Nanobody design against shikimate kinase

Target, shikimate kinase from Clostridium botulinum: MENIVLIGMPLSGKSTLGRELSKILKYDLIDTDTLIEEMEDKSIKEIFKIYGEDYFREKELKIINKLKKESNKVISTGGGLPIYNKNIYELKKIGFTVYLKVPLEELIKRMVKKEYDTRPLLKNNDTKFLEEMYKNRIEIYEKAHTIICNTNYKESLITIVRTYKKWKGI

Starting nanobody, numbered sequentially rather than by an antibody scheme: QLQLVESGGGLVQAGGSMRLSCAASGSIRYSDMGWHRQAPGKQRELVAAINLDKTSYDDSVKGRFTISRDNTKNTVYLQMNSLKVEDTAVYYCARADPVDLGYAYWGQGTQVTVSS

In silico complex, binder last:
Amino acid sequence: MENIVLIGMPLSGKSTLGRELSKILKYDLIDTDTLIEEMEDKSIKEIFKIYGEDYFREKELKIINKLKKESNKVISTGGGLPIYNKNIYELKKIGFTVYLKVPLEELIKRMVKKEYDTRPLLKNNDTKFLEEMYKNRIEIYEKAHTIICNTNYKESLITIVRTYKKWKGI
Amino acid sequence: QLQLVESGGGLVQAGGSMRLSCAASGSIRYSDMGWHRQAPGKQRELVAAINLDKTSYDDSVKGRFTISRDNTKNTVYLQMNSLKVEDTAVYYCARADPVDLGYAYWGQGTQVTVSS
């Protein structure tokens, strides 16, 4: 199967890079969280509130099974998808799995900017939550086929395309 | 609708121990759960967190406090040992919203008072 799978923390730039990779490779883009929202006709936040986390993780498993049949796709995954249900191993069978690594300090800066744009002043407790999530998830994300430090958008894009072509044997 | 109810607080002498419980109205198996505390006049702070089998602690409580959970009872615990007067606070159980990158569902809190 000829797919690219993007994994990483929230705010790592998976959606942005996914869209550009899709254009360069002439692959269709699949965003797993967006697909779940479309299938359920509800936001992820609403799904968690109404149906709970077990339901959402079950939907993620169903998406994984659908993706096994896909080819020539860029797959942008929700941050939790690789973490639960041993999904990281299934993703690596589905396609070339790329961890978009962003240093924690940069993720915090991105979170502060997001909070300013959408909500009142940032609370310090939210940065501690992101720090703990990072610590808890990094070992799983590092099981990816390759790790790309996403601090320069254009360099990341060039590197991903180059490493994908090498992985395919082109 | 998730509800969180804390219990187990009260008065304890310095050096003593206490266990807090947080009963959830639904499954917490995949949840990021945390205990927070707020001392009078201070900001609420994360004390301990748990997701799956991973736990983490604020430096001020590391080695003294232990977070755990029982998924069959949908309950999170905070075992507090070697309590200090500085641990006096209202303790809150919280569950994260995985989309908003923070704790979104809160209990009403339970008071812990540590006397010298």

Every structure and binding outcome described here is a computational prediction, not a measurement.

Round 1. Y30W and S31Y, both in CDR1, make the nanobody less likely to bind than the starting design, by the model. Binder Tyr30 lies against target Glu53, Asp54, Arg57 and Tyr84 and hydrogen bonds to Asn85, while binder Ser31 hydrogen bonds to target Glu53. The mutant cannot be placed reliably on the target, so crowding by the larger rings is only a guess. The starting design remains the incumbent, the best so far.

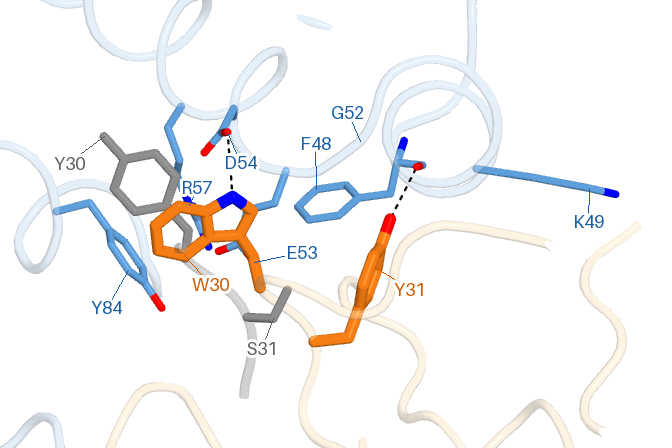
Y30W and S31Y near target Glu53, Asp54, Arg57 and Tyr84, with old side chains in gray, new ones in orange and target residues in blue. Here and below, any dashes link polar atoms that lie close in one sampled model; the description keeps to bonds found in a majority of the models.

Round 2. Y30W with the CDR2 mutation D58Q lowers the predicted likelihood of binding. Binder Asp58 only grazes target Lys128, so it has much less to lose than Tyr30. Again there is no dependable model of the complex. Tryptophan is common to both setbacks and is the likelier cause, though it is not tested alone. Neither mutation is kept.

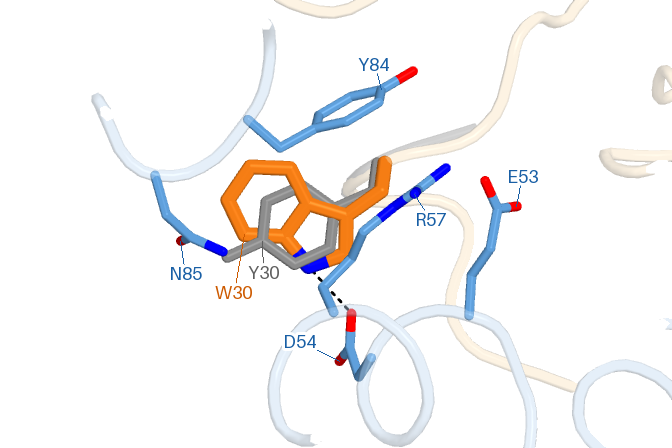
Y30W beside target Glu53, Asp54, Arg57, Tyr84 and Asn85.

Round 3. With G102R in CDR3, the model finds the nanobody far more likely to bind. Binder Gly102 makes only glancing contact with target Asp126 and Phe129. The arginine forms salt bridges with target Glu115 and Asp126 and rests against Leu122, although it also approaches the positive Arg119. Elsewhere, binder Asp97 gains a salt bridge to target Lys45, and binder Val99 leaves target Ile44. The benefit may come from filling space or steadying a flexible loop as much as from charge. This design becomes the incumbent.

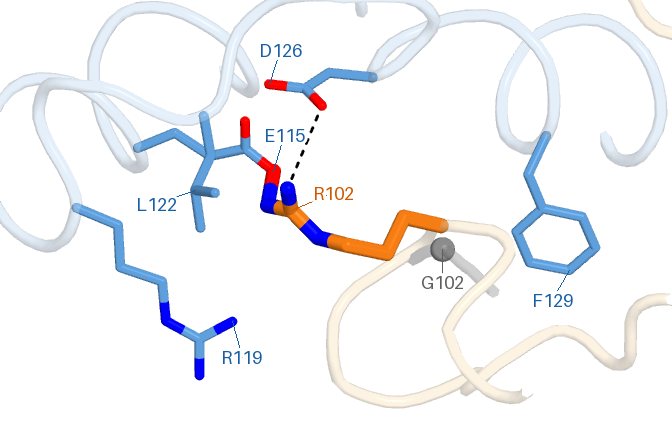
G102R among target Glu115, Arg119, Leu122, Asp126 and Phe129.

Round 4. R29A in CDR1 and R102V in CDR3 leave the predicted chance of binding about the same. Binder position 29 just brushes target Asp54 with either side chain. Binder Val102 sits against target Asp126, giving up the salt bridges but also avoiding the like charge of target Arg119. This suggests that those bridges are dispensable, and that replacing glycine may be what matters. The incumbent stays, with both arginines.

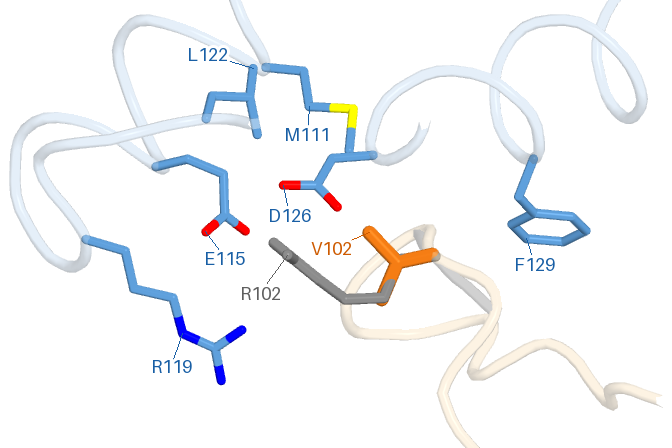
R102V with target Glu115, Arg119, Leu122 and Asp126.

Round 5. D32Y in CDR1 and A96F in CDR3 give a design that is far less likely to bind, by the model. In the incumbent, binder Asp32 and Ala96 both touch target Phe129. Adding two rings around that one residue could overfill the space, but the mutant has no trustworthy docked structure, and this round cannot separate the mutations. The pair is dropped.

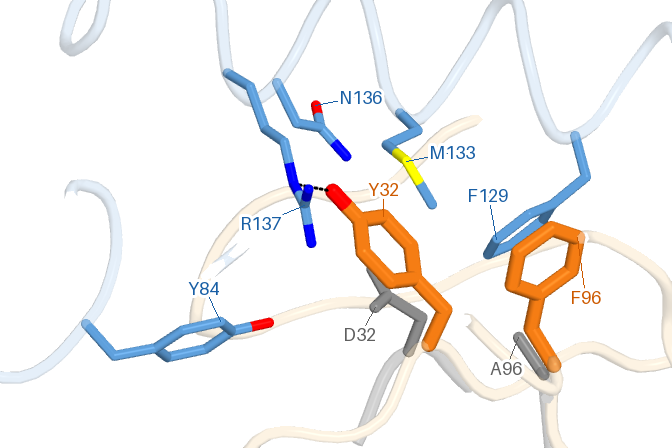
D32Y and A96F near target Phe129, Met133, Asn136 and Arg137.

Round 6. Y30N, in CDR1, is modelled as about as likely to bind as the incumbent. Binder Asn30 keeps contact with target Tyr84 and hydrogen bonds to Asp54, but lacks the tyrosine's contacts with target Glu53, Arg57 and Asn85. Binder Arg29 settles against target Asp54, while binder Leu46 leaves target Glu132 and binder Asn51 loses its hydrogen bond to target Tyr84. Gains and losses apparently balance, so a ring seems optional here. Tyr30 is retained.

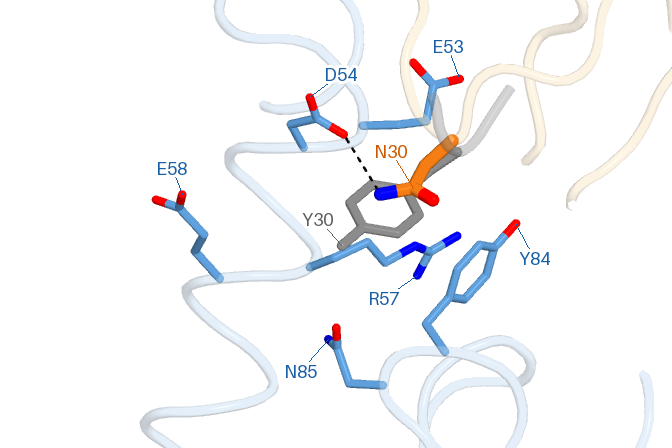
Y30N facing target Glu53, Asp54, Arg57, Tyr84 and Asn85.

Round 7. S31Y on its own makes binding far less likely in the prediction. Binder Ser31 holds target Glu53 through both backbone and side-chain hydrogen bonds, and with tyrosine the model finds no convincing placement. A reasonable inference is that CDR1 runs too close to the target here to admit a bulky ring. The incumbent keeps its serine.

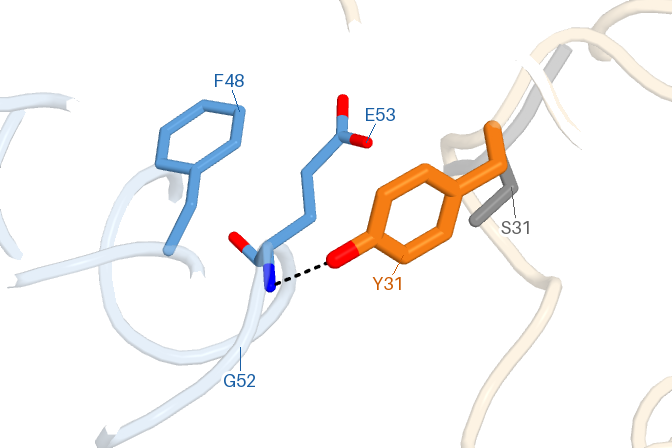
S31Y next to target Phe48, Gly52 and Glu53.

Round 8. After A96E and D97N in CDR3, the nanobody is predicted to be far less likely to bind. The first mutation puts a charge where alanine meets the nonpolar ring of target Phe129, and the second removes the charge that pairs with target Lys45. Either could be costly, but the modelled complex is too uncertain to say which. Both are discarded.

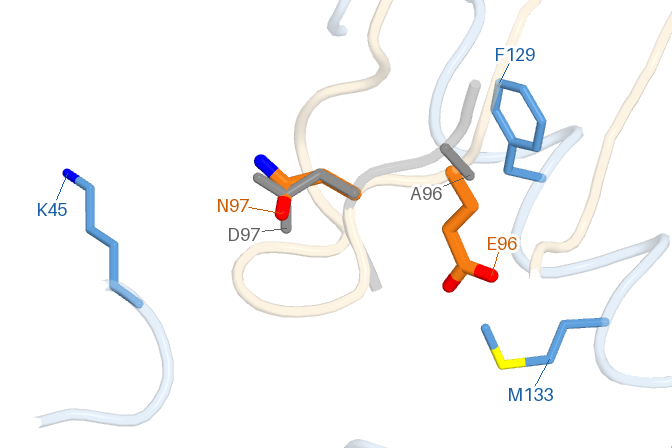
A96E and D97N with target Lys45, Phe129 and Met133.

Round 9. S56E in CDR2 is less likely to bind, by the model. Binder Ser56 hydrogen bonds to target Glu132. Glutamate touches target Glu132 and Lys135, but trades that bond for a close approach between negative charges, which probably explains the decline. Binder Leu101 also loses contact with target Met133. The incumbent stands.

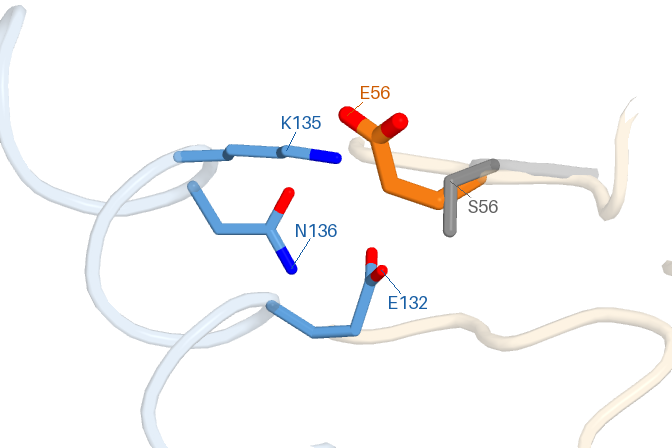
S56E beside target Glu132, Lys135 and Asn136.

Round 10. L52S, also in CDR2, reduces the computed likelihood of binding. Binder Leu52 leans on the ring of target Tyr84, whereas serine scarcely reaches that residue or the neighboring Ile83. Binder Tyr30 also loses its backbone hydrogen bond to target Tyr84. A new contact between binder Asn51 and target Asn136 seems too little to replace the nonpolar cover, and leucine stays.

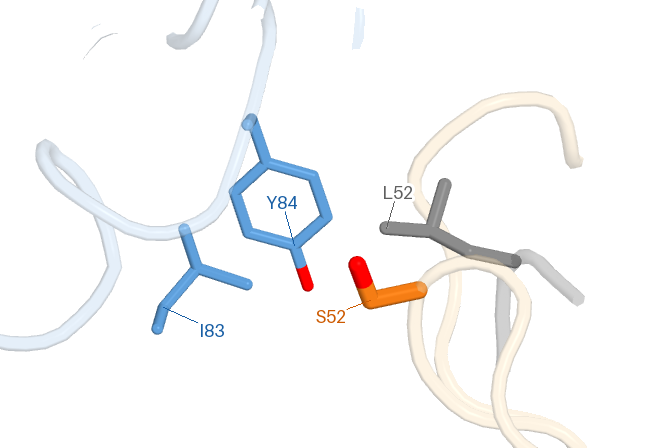
L52S opposite target Ile83 and Tyr84.

Round 11. V99N and R102Y in CDR3 leave the design far less likely to bind, according to the model. Binder Val99 offers a nonpolar surface to target Lys45 and Phe48, which asparagine may match poorly. Tyrosine at binder position 102 brings a rigid ring and cannot form arginine's salt bridges, although valine is tolerated without them. With no reliable structure for the mutant, the cause stays open. Neither is carried forward.

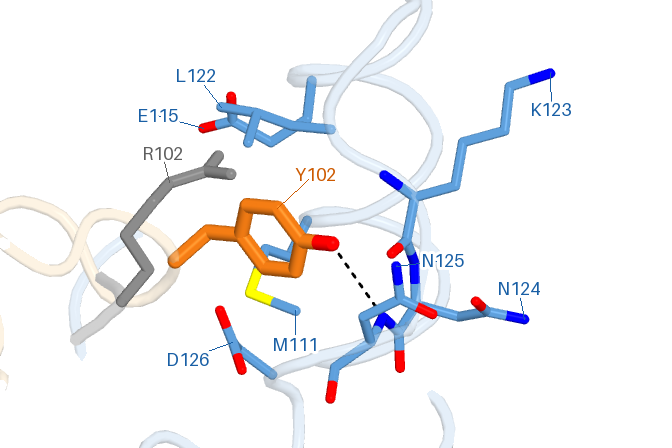
R102Y near target Met111, Glu115, Leu122 and Asp126.

Round 12. The model rates D32K in CDR1 with S56N in CDR2 as far less likely to bind. Lysine places a long, positive side chain where binder Asp32 meets target Phe129, and asparagine replaces the hydroxyl that bonds to target Glu132. The prediction settles on no clear binding mode, so contacts cannot assign the blame. The incumbent is unchanged.

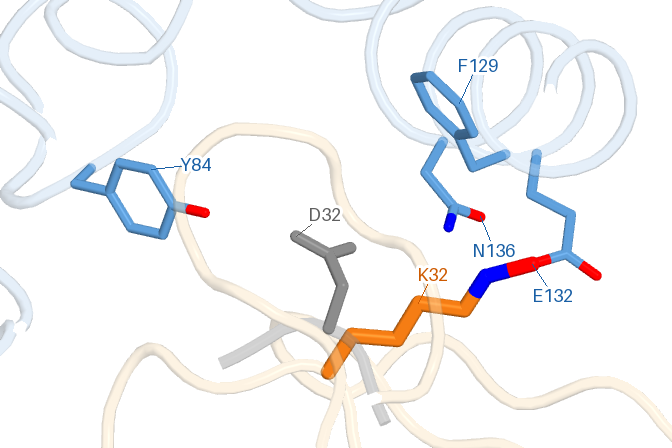
D32K with target Tyr84, Phe129, Glu132 and Asn136.

Round 13. D32Y in CDR1 and N51T in CDR2 make the nanobody more likely to bind, by the model. Where binder Asp32 touches only target Phe129, tyrosine spreads across Phe129, Met133 and Asn136 and hydrogen bonds to Arg137. Binder Thr51 rests against target Asn136 in place of asparagine's hydrogen bond to target Tyr84. Hydrogen bonds from binder Tyr30 to target Tyr84 and from binder Ser31 to target Glu53 are also lost. A ring with a polar tip plausibly suits this partly nonpolar helix, though the credit belongs to the pair. The result also points to A96F as the likelier problem in round 5. Both mutations enter the incumbent.

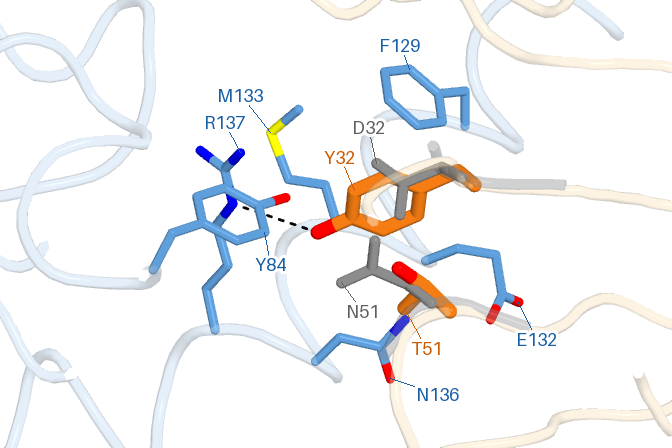
D32Y and N51T against target Tyr84, Phe129, Met133, Asn136 and Arg137.

Round 14. With V99F and D100H in CDR3, predicted binding becomes less likely. Binder Phe99 contacts target Ile44 and Phe48, where valine meets Lys45 and Phe48. Binder His100 still touches target Lys45 but lacks aspartate's salt bridge. That loss may outweigh the gains nearby, where binder Leu101 reaches target Leu130 and binder Arg102 regains a salt bridge to target Glu115. The mutations are not tested separately, and neither is kept.

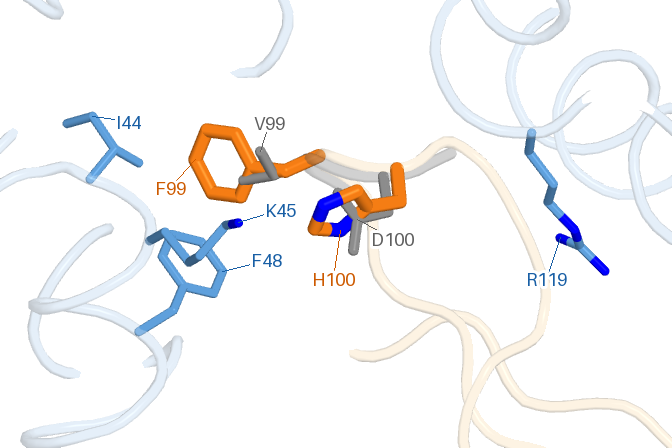
V99F and D100H beside target Ile44, Lys45, Phe48 and Arg119.

Round 15. A96G and D100E, both in CDR3, raise the modelled likelihood of binding. Binder Gly96 has only faint contact with target Phe129, less than alanine has, and binder Glu100 preserves the salt bridge to target Lys45 with a longer side chain. Binder Leu46, in the framework, and Tyr103 both gain contact with target Lys128. Extra room and reach may let the nanobody seat better, but neither mutation can be credited alone. This design is the new incumbent.

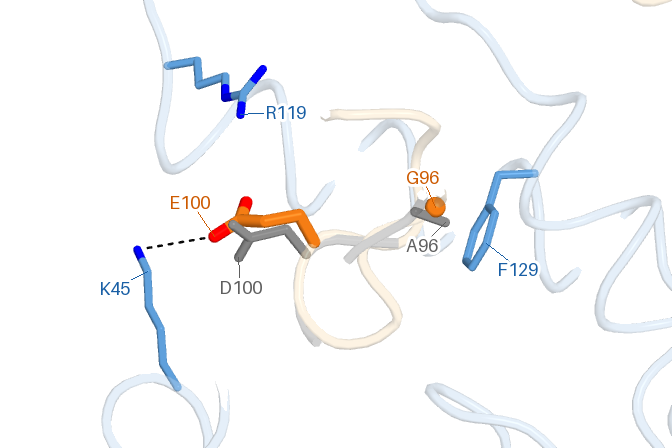
A96G and D100E with target Lys45, Arg119 and Phe129.

Round 16. G96F with E100D is far less likely to bind, by the model, and yields no credible complex. Aspartate at binder position 100 pairs with target Lys45 in earlier incumbents, so suspicion falls on binder Phe96. As in round 5, a ring here probably finds too little room beside target Phe129. Both mutations are rejected.

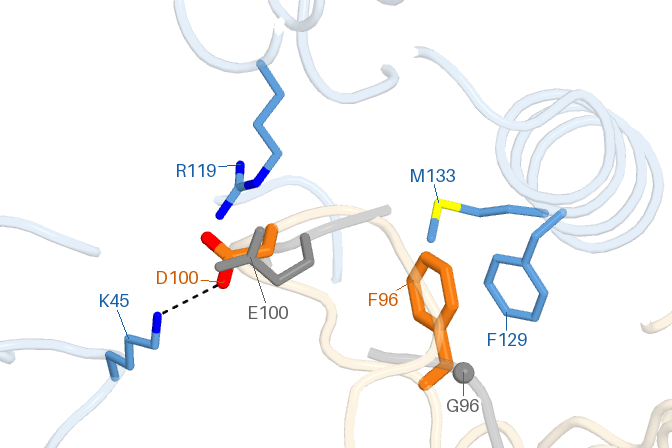
G96F and E100D near target Lys45, Arg119, Phe129 and Met133.

The best design overall comes from round 15. It carries D32Y, N51T, A96G, D100E and G102R, has a confidently predicted interface, and is far more likely to bind than the starting nanobody, by the model.

Final sequence: QLQLVESGGGLVQAGGSMRLSCAASGSIRYSYMGWHRQAPGKQRELVAAITLDKTSYDDSVKGRFTISRDNTKNTVYLQMNSLKVEDTAVYYCARGDPVELRYAYWGQGTQVTVSS

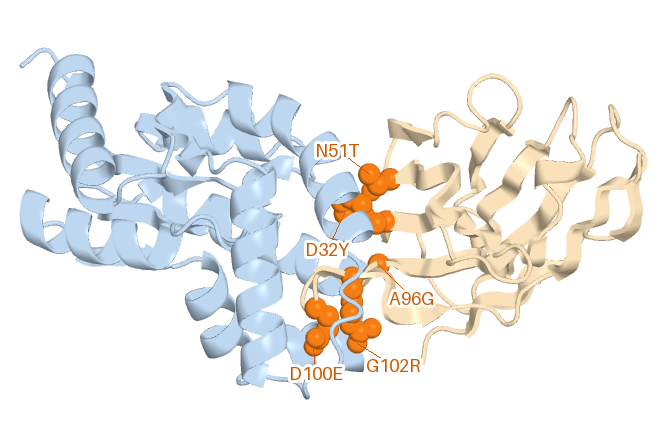
The final complex, with the target in pale blue, the binder in pale orange and side chains that differ from the start as orange spheres.

The predictions favor a binder that covers the target helix around Phe129 and Met133 with aromatic and aliphatic side chains, here Tyr32, Leu101 and Tyr103. Along the same helix, binder Thr51 meets target Asn136, the small hydroxyl side chain of binder Ser56 bonds to target Glu132, and binder Lys54 pairs with target Glu139. Target Tyr84 is best served by a nonpolar partner at binder position 52, with tyrosine or asparagine at position 30. In CDR3, binder Pro98 and Val99 cover target Phe48, and an acid at binder position 100 pairs with target Lys45. Replacing binder Gly102 gives the largest predicted gain, but valine appears to do about as well as arginine, whose salt bridges are absent from the final model.

The predictions also favor keeping binder positions 31 and 96 small. Single mutations argue against tyrosine at 31, serine at 52 and a negative charge at 56. Paired mutations argue, less directly, against tryptophan at 30, phenylalanine or glutamate at 96, and removing the acids that face target Lys45.